# Mutating a minibinder against phosphoribosylglycinamide formyltransferase

The target was phosphoribosylglycinamide formyltransferase.

Target sequence: MAPQTKLTVLISGSGTNLQALIDACNNSTLPSTTIVRVISDRKAAYGLQRASNAGIPTHYHNYPSYKKQHPPSENRDESKAREEYDADLASLILADSPDLVVCAGWMRVLSSRYMQAMEAAGVRSINLHPALPGEYPGKDAIQRAHADWQAGTGVSGEKKRTGVMIHYVILEVDEGAWIVQKEIPFVEGEDEDVARFEDKVHAVEHKAIVEGTGKAIEELWKKRSEAK

Starting binder: MSPEEIIQMKERELIKIFVASHREYLEEAESEEDMLSTLNRALYDFKNEVREPGFSSEIYEEFEEIVRELHKEAVRELREKNA

Nothing here was measured in a lab: structures and binding effects alike are computational predictions.

## Glu13Lys

The Glu13Lys mutant was a keeper, predicted to bind better than the starting design. On binder helix 1, Glu13 had no lasting partner, whereas lysine hydrogen-bonded to target Gln49. That gain apparently outweighed the loss of binder Tyr44's hydrogen bond to the backbone of target Asp199, and this mutant became the parent sequence.

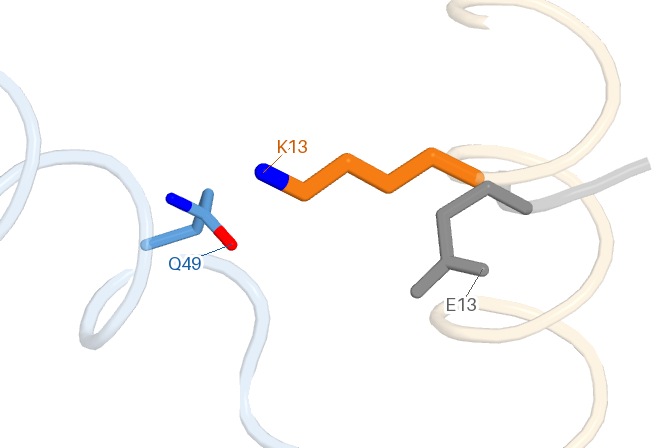
Glu13Lys beside target Gln49, with the old side chain gray, the new one orange and the target residue blue. Here and below, any dashes link polar atoms that lie close in one sampled model; the text follows the consensus of the predictions, so the two can differ.

## Ser21Thr

Incorporating Ser21Thr sharply reduced predicted affinity. Ser21, on helix 1, had rested against target Ala44, and the mutant could not be placed reliably on the target. Threonine adds only a methyl group, which suggests there was very little room here.

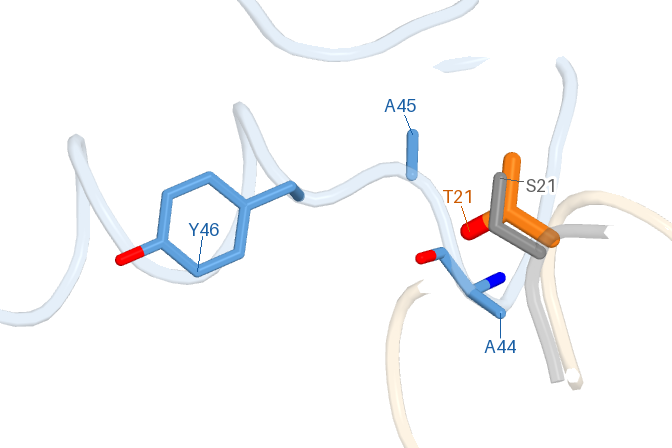
Ser21Thr with target Ala44, Ala45 and Tyr46.

## Tyr44Arg

Judged against the parent sequence, Tyr44Arg had a looser modelled hold. The helix 2 tyrosine had lain against target Ala195, Glu198, Asp199 and His202, hydrogen-bonding to Asp199. Arginine still touched the acidic residues and formed a salt bridge with Glu198, but this apparently could not replace the ring's broader packing and hydrogen bond.

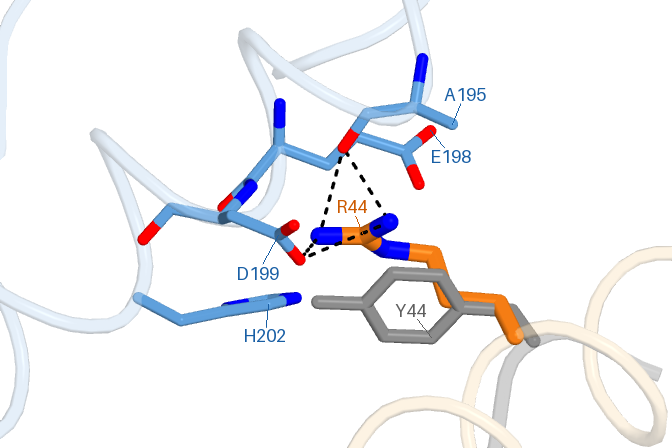
Tyr44Arg with target Ala195, Glu198, Asp199 and His202.

## Arg51Val

Arg51Val came out worse than the parent sequence in the prediction. Arg51 had formed a salt bridge from helix 2 to target Asp199, while the short, neutral valine found no stable contact. Hydrogen bonds gained by binder Glu24, Ser37 and Tyr44 did not make up the difference.

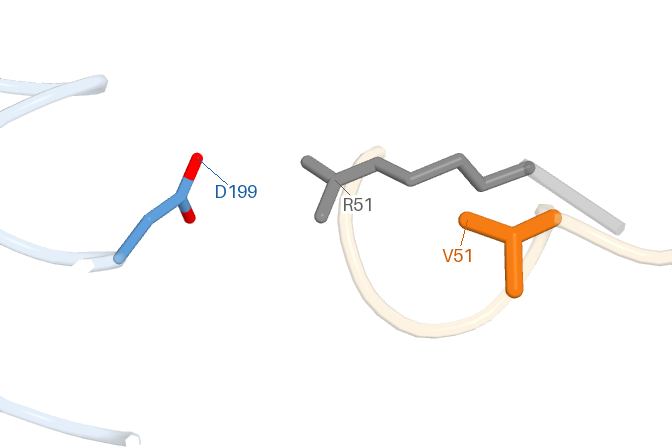
Arg51Val with target Asp199.

## Lys13Arg/Glu28Ala/Glu49Gln

The Lys13Arg/Glu28Ala/Glu49Gln mutant was dropped, with far worse predicted binding and no dependable bound structure. Besides changing the partner of target Gln49, it removed the charges that paired Glu28 (helix 1) with target Arg42 and Arg108, and Glu49 (helix 2) with target Arg50. Lost salt bridges are a plausible cause, though no mutation was isolated.

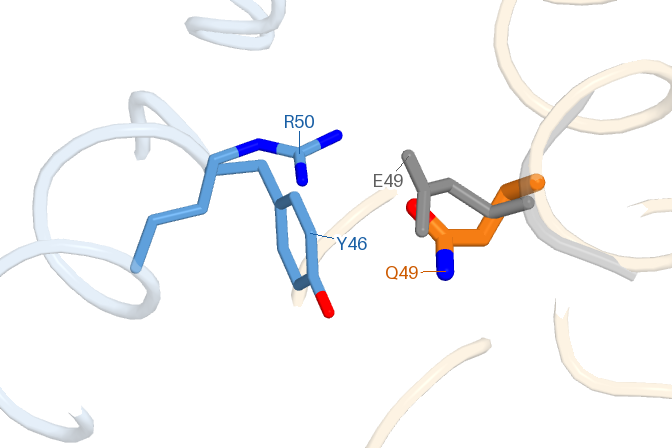
Glu49Gln overlaid on the parent's pose, with target Tyr46 and Arg50.

## Leu14Val/Ser21Met/Asp45Leu

Incorporating Leu14Val/Ser21Met/Asp45Leu greatly lowered computed affinity and left the binder's placement uncertain. In the parent sequence, Leu14 met target Tyr46, Ser21 met target Ala44, and Asp45 on helix 2 grazed target Ser14. Crowding by methionine would fit the Ser21Thr result, but any of these mutations could have contributed.

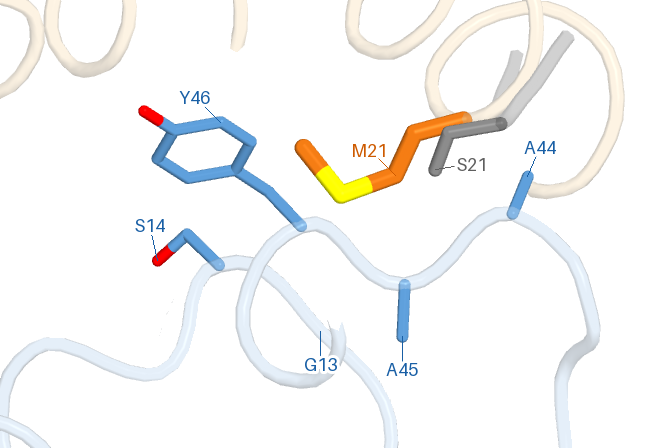
Ser21Met with target Gly13, Ser14, Ala44, Ala45 and Tyr46.

## Glu24Leu/Asp34Glu/Asp45Asn

Compared with the parent sequence, Glu24Leu/Asp34Glu/Asp45Asn had a much looser predicted grip, with no trustworthy pose. Glu24, on helix 1, had hydrogen-bonded to the backbone of target Lys43 and Ala44, which a leucine side chain cannot do. The milder helix 2 changes might also have disturbed Asp34's salt bridge to target Lys139 or Asp45's light contact with target Ser14.

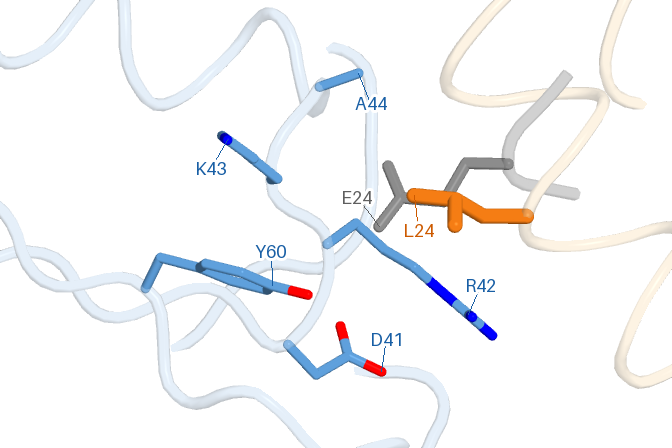
Glu24Leu with target Asp41, Arg42, Lys43, Ala44 and Tyr60.

## Glu28Gln/Asn48His/Glu49Arg

For Glu28Gln/Asn48His/Glu49Arg versus the parent sequence, the computed verdict was far worse, and no reliable complex emerged. Binder Asn48 had only brushed target Thr16. Likelier suspects were the charge removed opposite target Arg42 and Arg108 and the charge reversed opposite target Arg50, though their effects could not be separated.

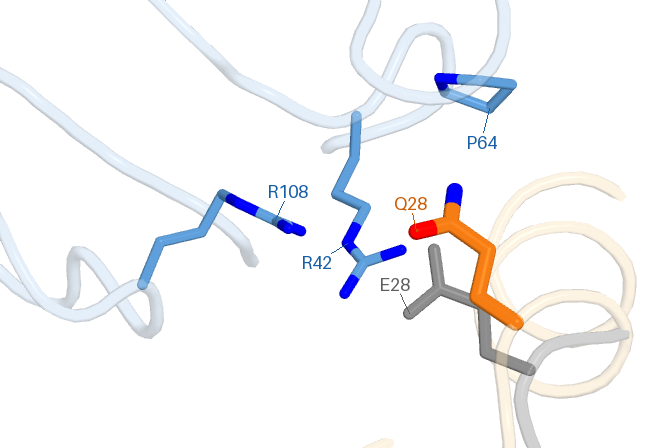
Glu28Gln with target Arg42, Pro64 and Arg108.

## Glu49Lys

The Glu49Lys mutant was discarded, as it was predicted to bind far worse. Glu49 had leaned on target Tyr46 and paired with target Arg50. Reversing this charge alone was enough to leave the binding mode unresolved, probably because attraction to the arginine became repulsion.

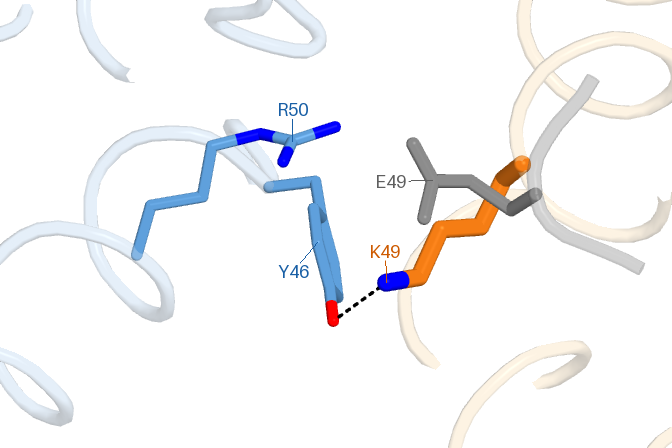
Glu49Lys with target Tyr46 and Arg50.

## Asp45Leu

Introducing Asp45Leu alone cut predicted affinity steeply, and the binder could not be docked convincingly. Asp45's faint contact with target Ser14 does not explain so large an effect. A bulkier, nonpolar side chain may have suited this polar spot poorly.

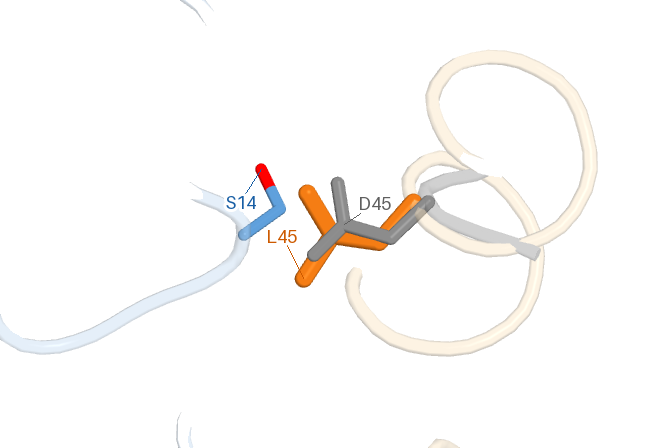
Asp45Leu overlaid on the parent's pose, with target Ser14.

## Asp45Phe

Judged against the parent sequence, Asp45Phe also had a far looser modelled hold, with no credible placement. As with leucine, a larger hydrophobe replaced the carboxylate near target Ser14. Size, charge or both may have mattered; the similarly sized asparagine, tried only in combination, could not settle which.

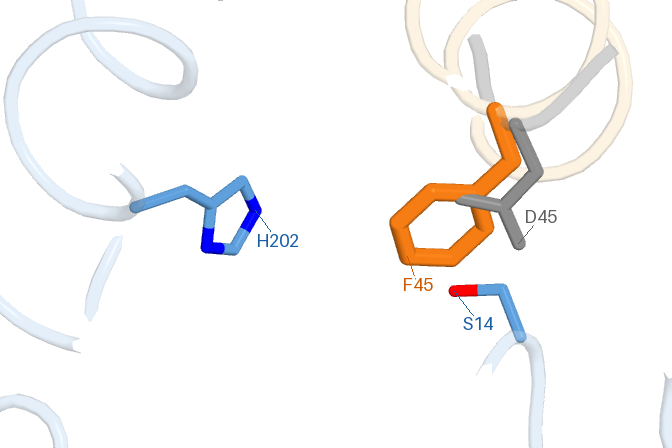
Asp45Phe overlaid on the parent's pose, with target Ser14 and His202.

## Ala20Ile

Ala20Ile was computed to be worse than the parent sequence. On helix 1, alanine had just skimmed target Ala44. Isoleucine packed against it, and binder Tyr44 regained its hydrogen bond to the backbone of target Asp199. The contacts do not explain this loss, a reminder that more contact need not help.

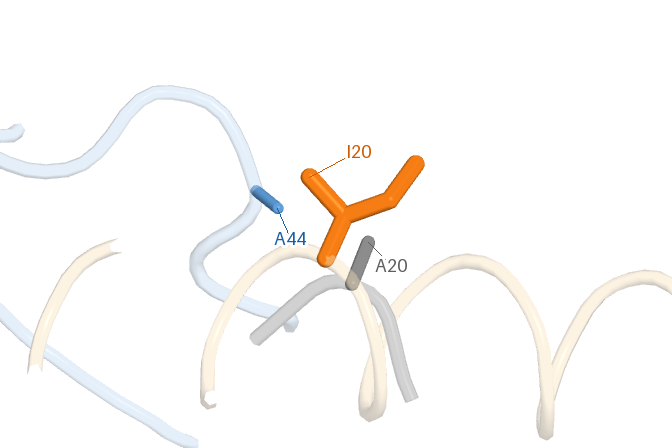
Ala20Ile with target Ala44.

## Lys13Gln/Ser21Tyr/Glu28Gln

The Lys13Gln/Ser21Tyr/Glu28Gln mutant was rejected, with much weaker predicted binding and an uncertain pose. It replaced the lysine that bonded to target Gln49, put a large ring beside target Ala44, and neutralized the partner of target Arg42 and Arg108. Crowding at binder position 21 was again plausible but not isolated.

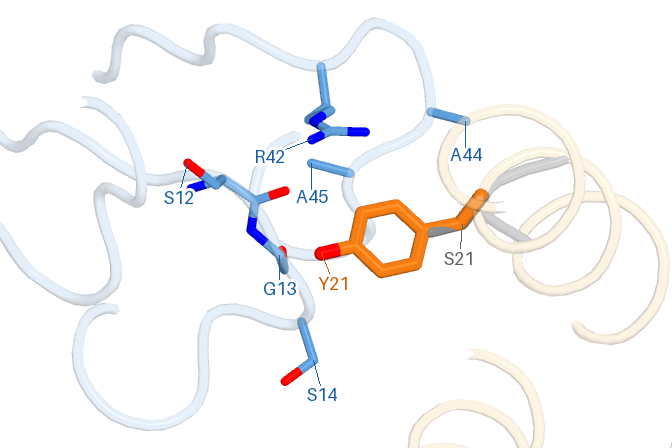
Ser21Tyr overlaid on the parent's pose, with target Ser12, Gly13, Ser14, Arg42, Ala44 and Ala45.

## Phe18Val

Incorporating Phe18Val reduced expected affinity. The helix 1 phenylalanine had packed against target Tyr46, which the smaller valine seemed unable to reach. Among other shifts, the salt bridges from binder Glu49 to target Arg50 and from binder Arg51 to target Asp199 disappeared, so the ring may have helped seat helix 2 as well.

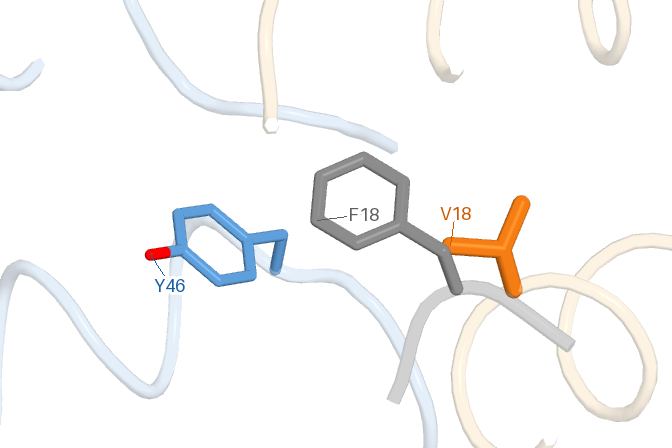
Phe18Val with target Tyr46.

## Pro53Gln/Ile66Thr/Lys72Ala

Against the parent sequence, which still carried only Glu13Lys, Pro53Gln/Ile66Thr/Lys72Ala had a firmer predicted hold, and all three mutations were carried forward. Unlike proline, Gln53 on helix 2 lightly touched target Tyr46. Positions 66 and 72, on helix 3, made no persistent target contact before or after.

Elsewhere, binder Asp45 settled against target Ser14, binder Glu49 hydrogen-bonded to target Tyr46, and binder Glu52 formed a salt bridge with target Arg50. Removing the rigid proline may have let helix 2 adjust, but the credit belongs to the set.

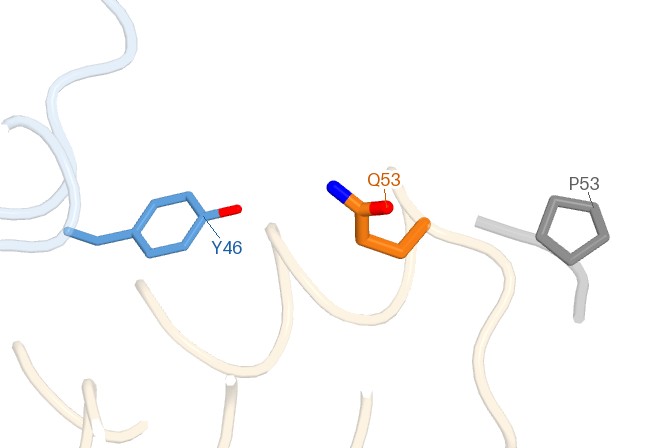
Pro53Gln with target Tyr46, the previous binder overlaid on the new pose.

## Leu14Phe

Leu14Phe fared worse than the new parent sequence in the prediction. Both side chains packed against target Tyr46 from helix 1, so the ring added no new partner, while binder Asp45 lost its packing on target Ser14. The extra bulk may have nudged the binder out of position.

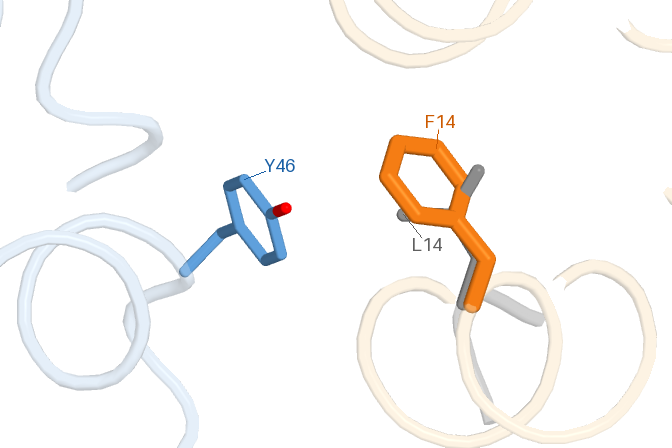
Leu14Phe with target Tyr46.

## Tyr25Phe

The Tyr25Phe mutant was a keeper, predicted to bind far better. Tyr25, on helix 1, had packed against target Arg42 and hydrogen-bonded to the backbone of target Ser12. Without the hydroxyl, the ring packed against target Ser12, Arg42 and Met107.

Binder Arg41 also gained a salt bridge to target Asp140 and binder Gln53 a hydrogen bond to target Tyr46, while binder Glu52 lost its bridge to target Arg50. Nonpolar packing near the methionine was plausibly worth more than the hydroxyl's hydrogen bond.

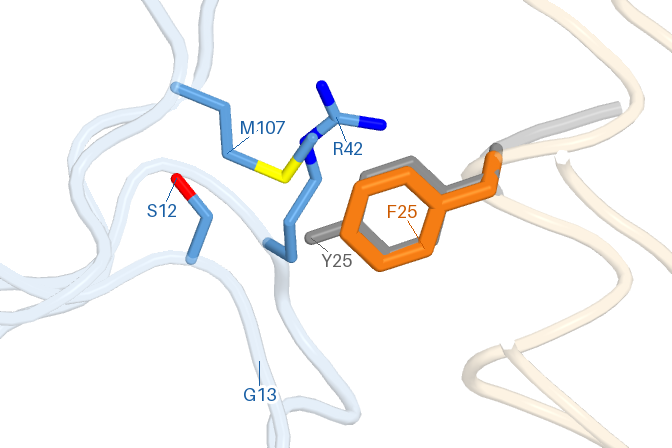
Tyr25Phe with target Ser12, Gly13, Arg42 and Met107.

## The final design and what the target wants

The best design carried Glu13Lys/Tyr25Phe/Pro53Gln/Ile66Thr/Lys72Ala. It had a confidently modelled interface and was predicted to bind far better than the starting binder.

Final sequence: MSPEEIIQMKERKLIKIFVASHREFLEEAESEEDMLSTLNRALYDFKNEVREQGFSSEIYEEFEETVRELHAEAVRELREKNA

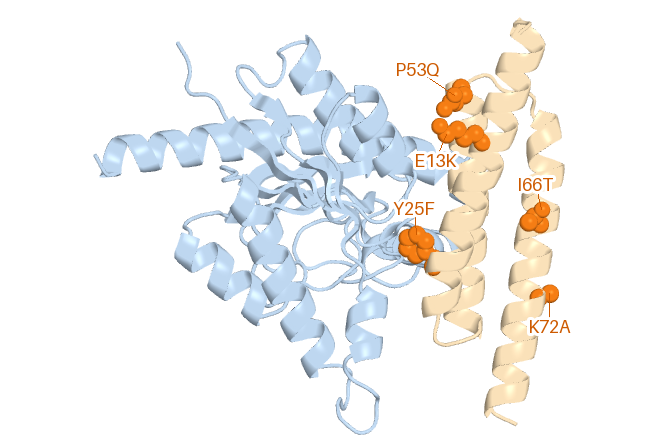
The final complex, with the target pale blue, the binder pale orange and the mutated side chains as orange spheres.

On binder helix 1, the predictions favored Leu14, Ile17 and Phe18 clustered on target Tyr46, Lys13 reaching target Gln49, a small Ser21 against target Ala44, and a hydroxyl-free ring at position 25 near target Met107. Glu24 and Glu28 served the target's Arg42 loop and Arg108, though they were changed only in combinations.

On helix 2, they favored aromatic Tyr44 across the target helix bearing Asp199 and His202, a small acidic Asp45, and complementary charges: Glu49 for target Arg50 and Arg51 for target Asp199. Binder Asp34, Ser37 and Arg41 added polar contacts at target Lys139 and Asp140 but were never tested individually, and Gln53 was tested only alongside Thr66 and Ala72.

The predictions argued against enlarging binder positions 14, 20 or 21, shrinking Phe18, trading Tyr44's ring for arginine, putting bulky hydrophobes at 45, or breaking the charge pairs at 49 and 51.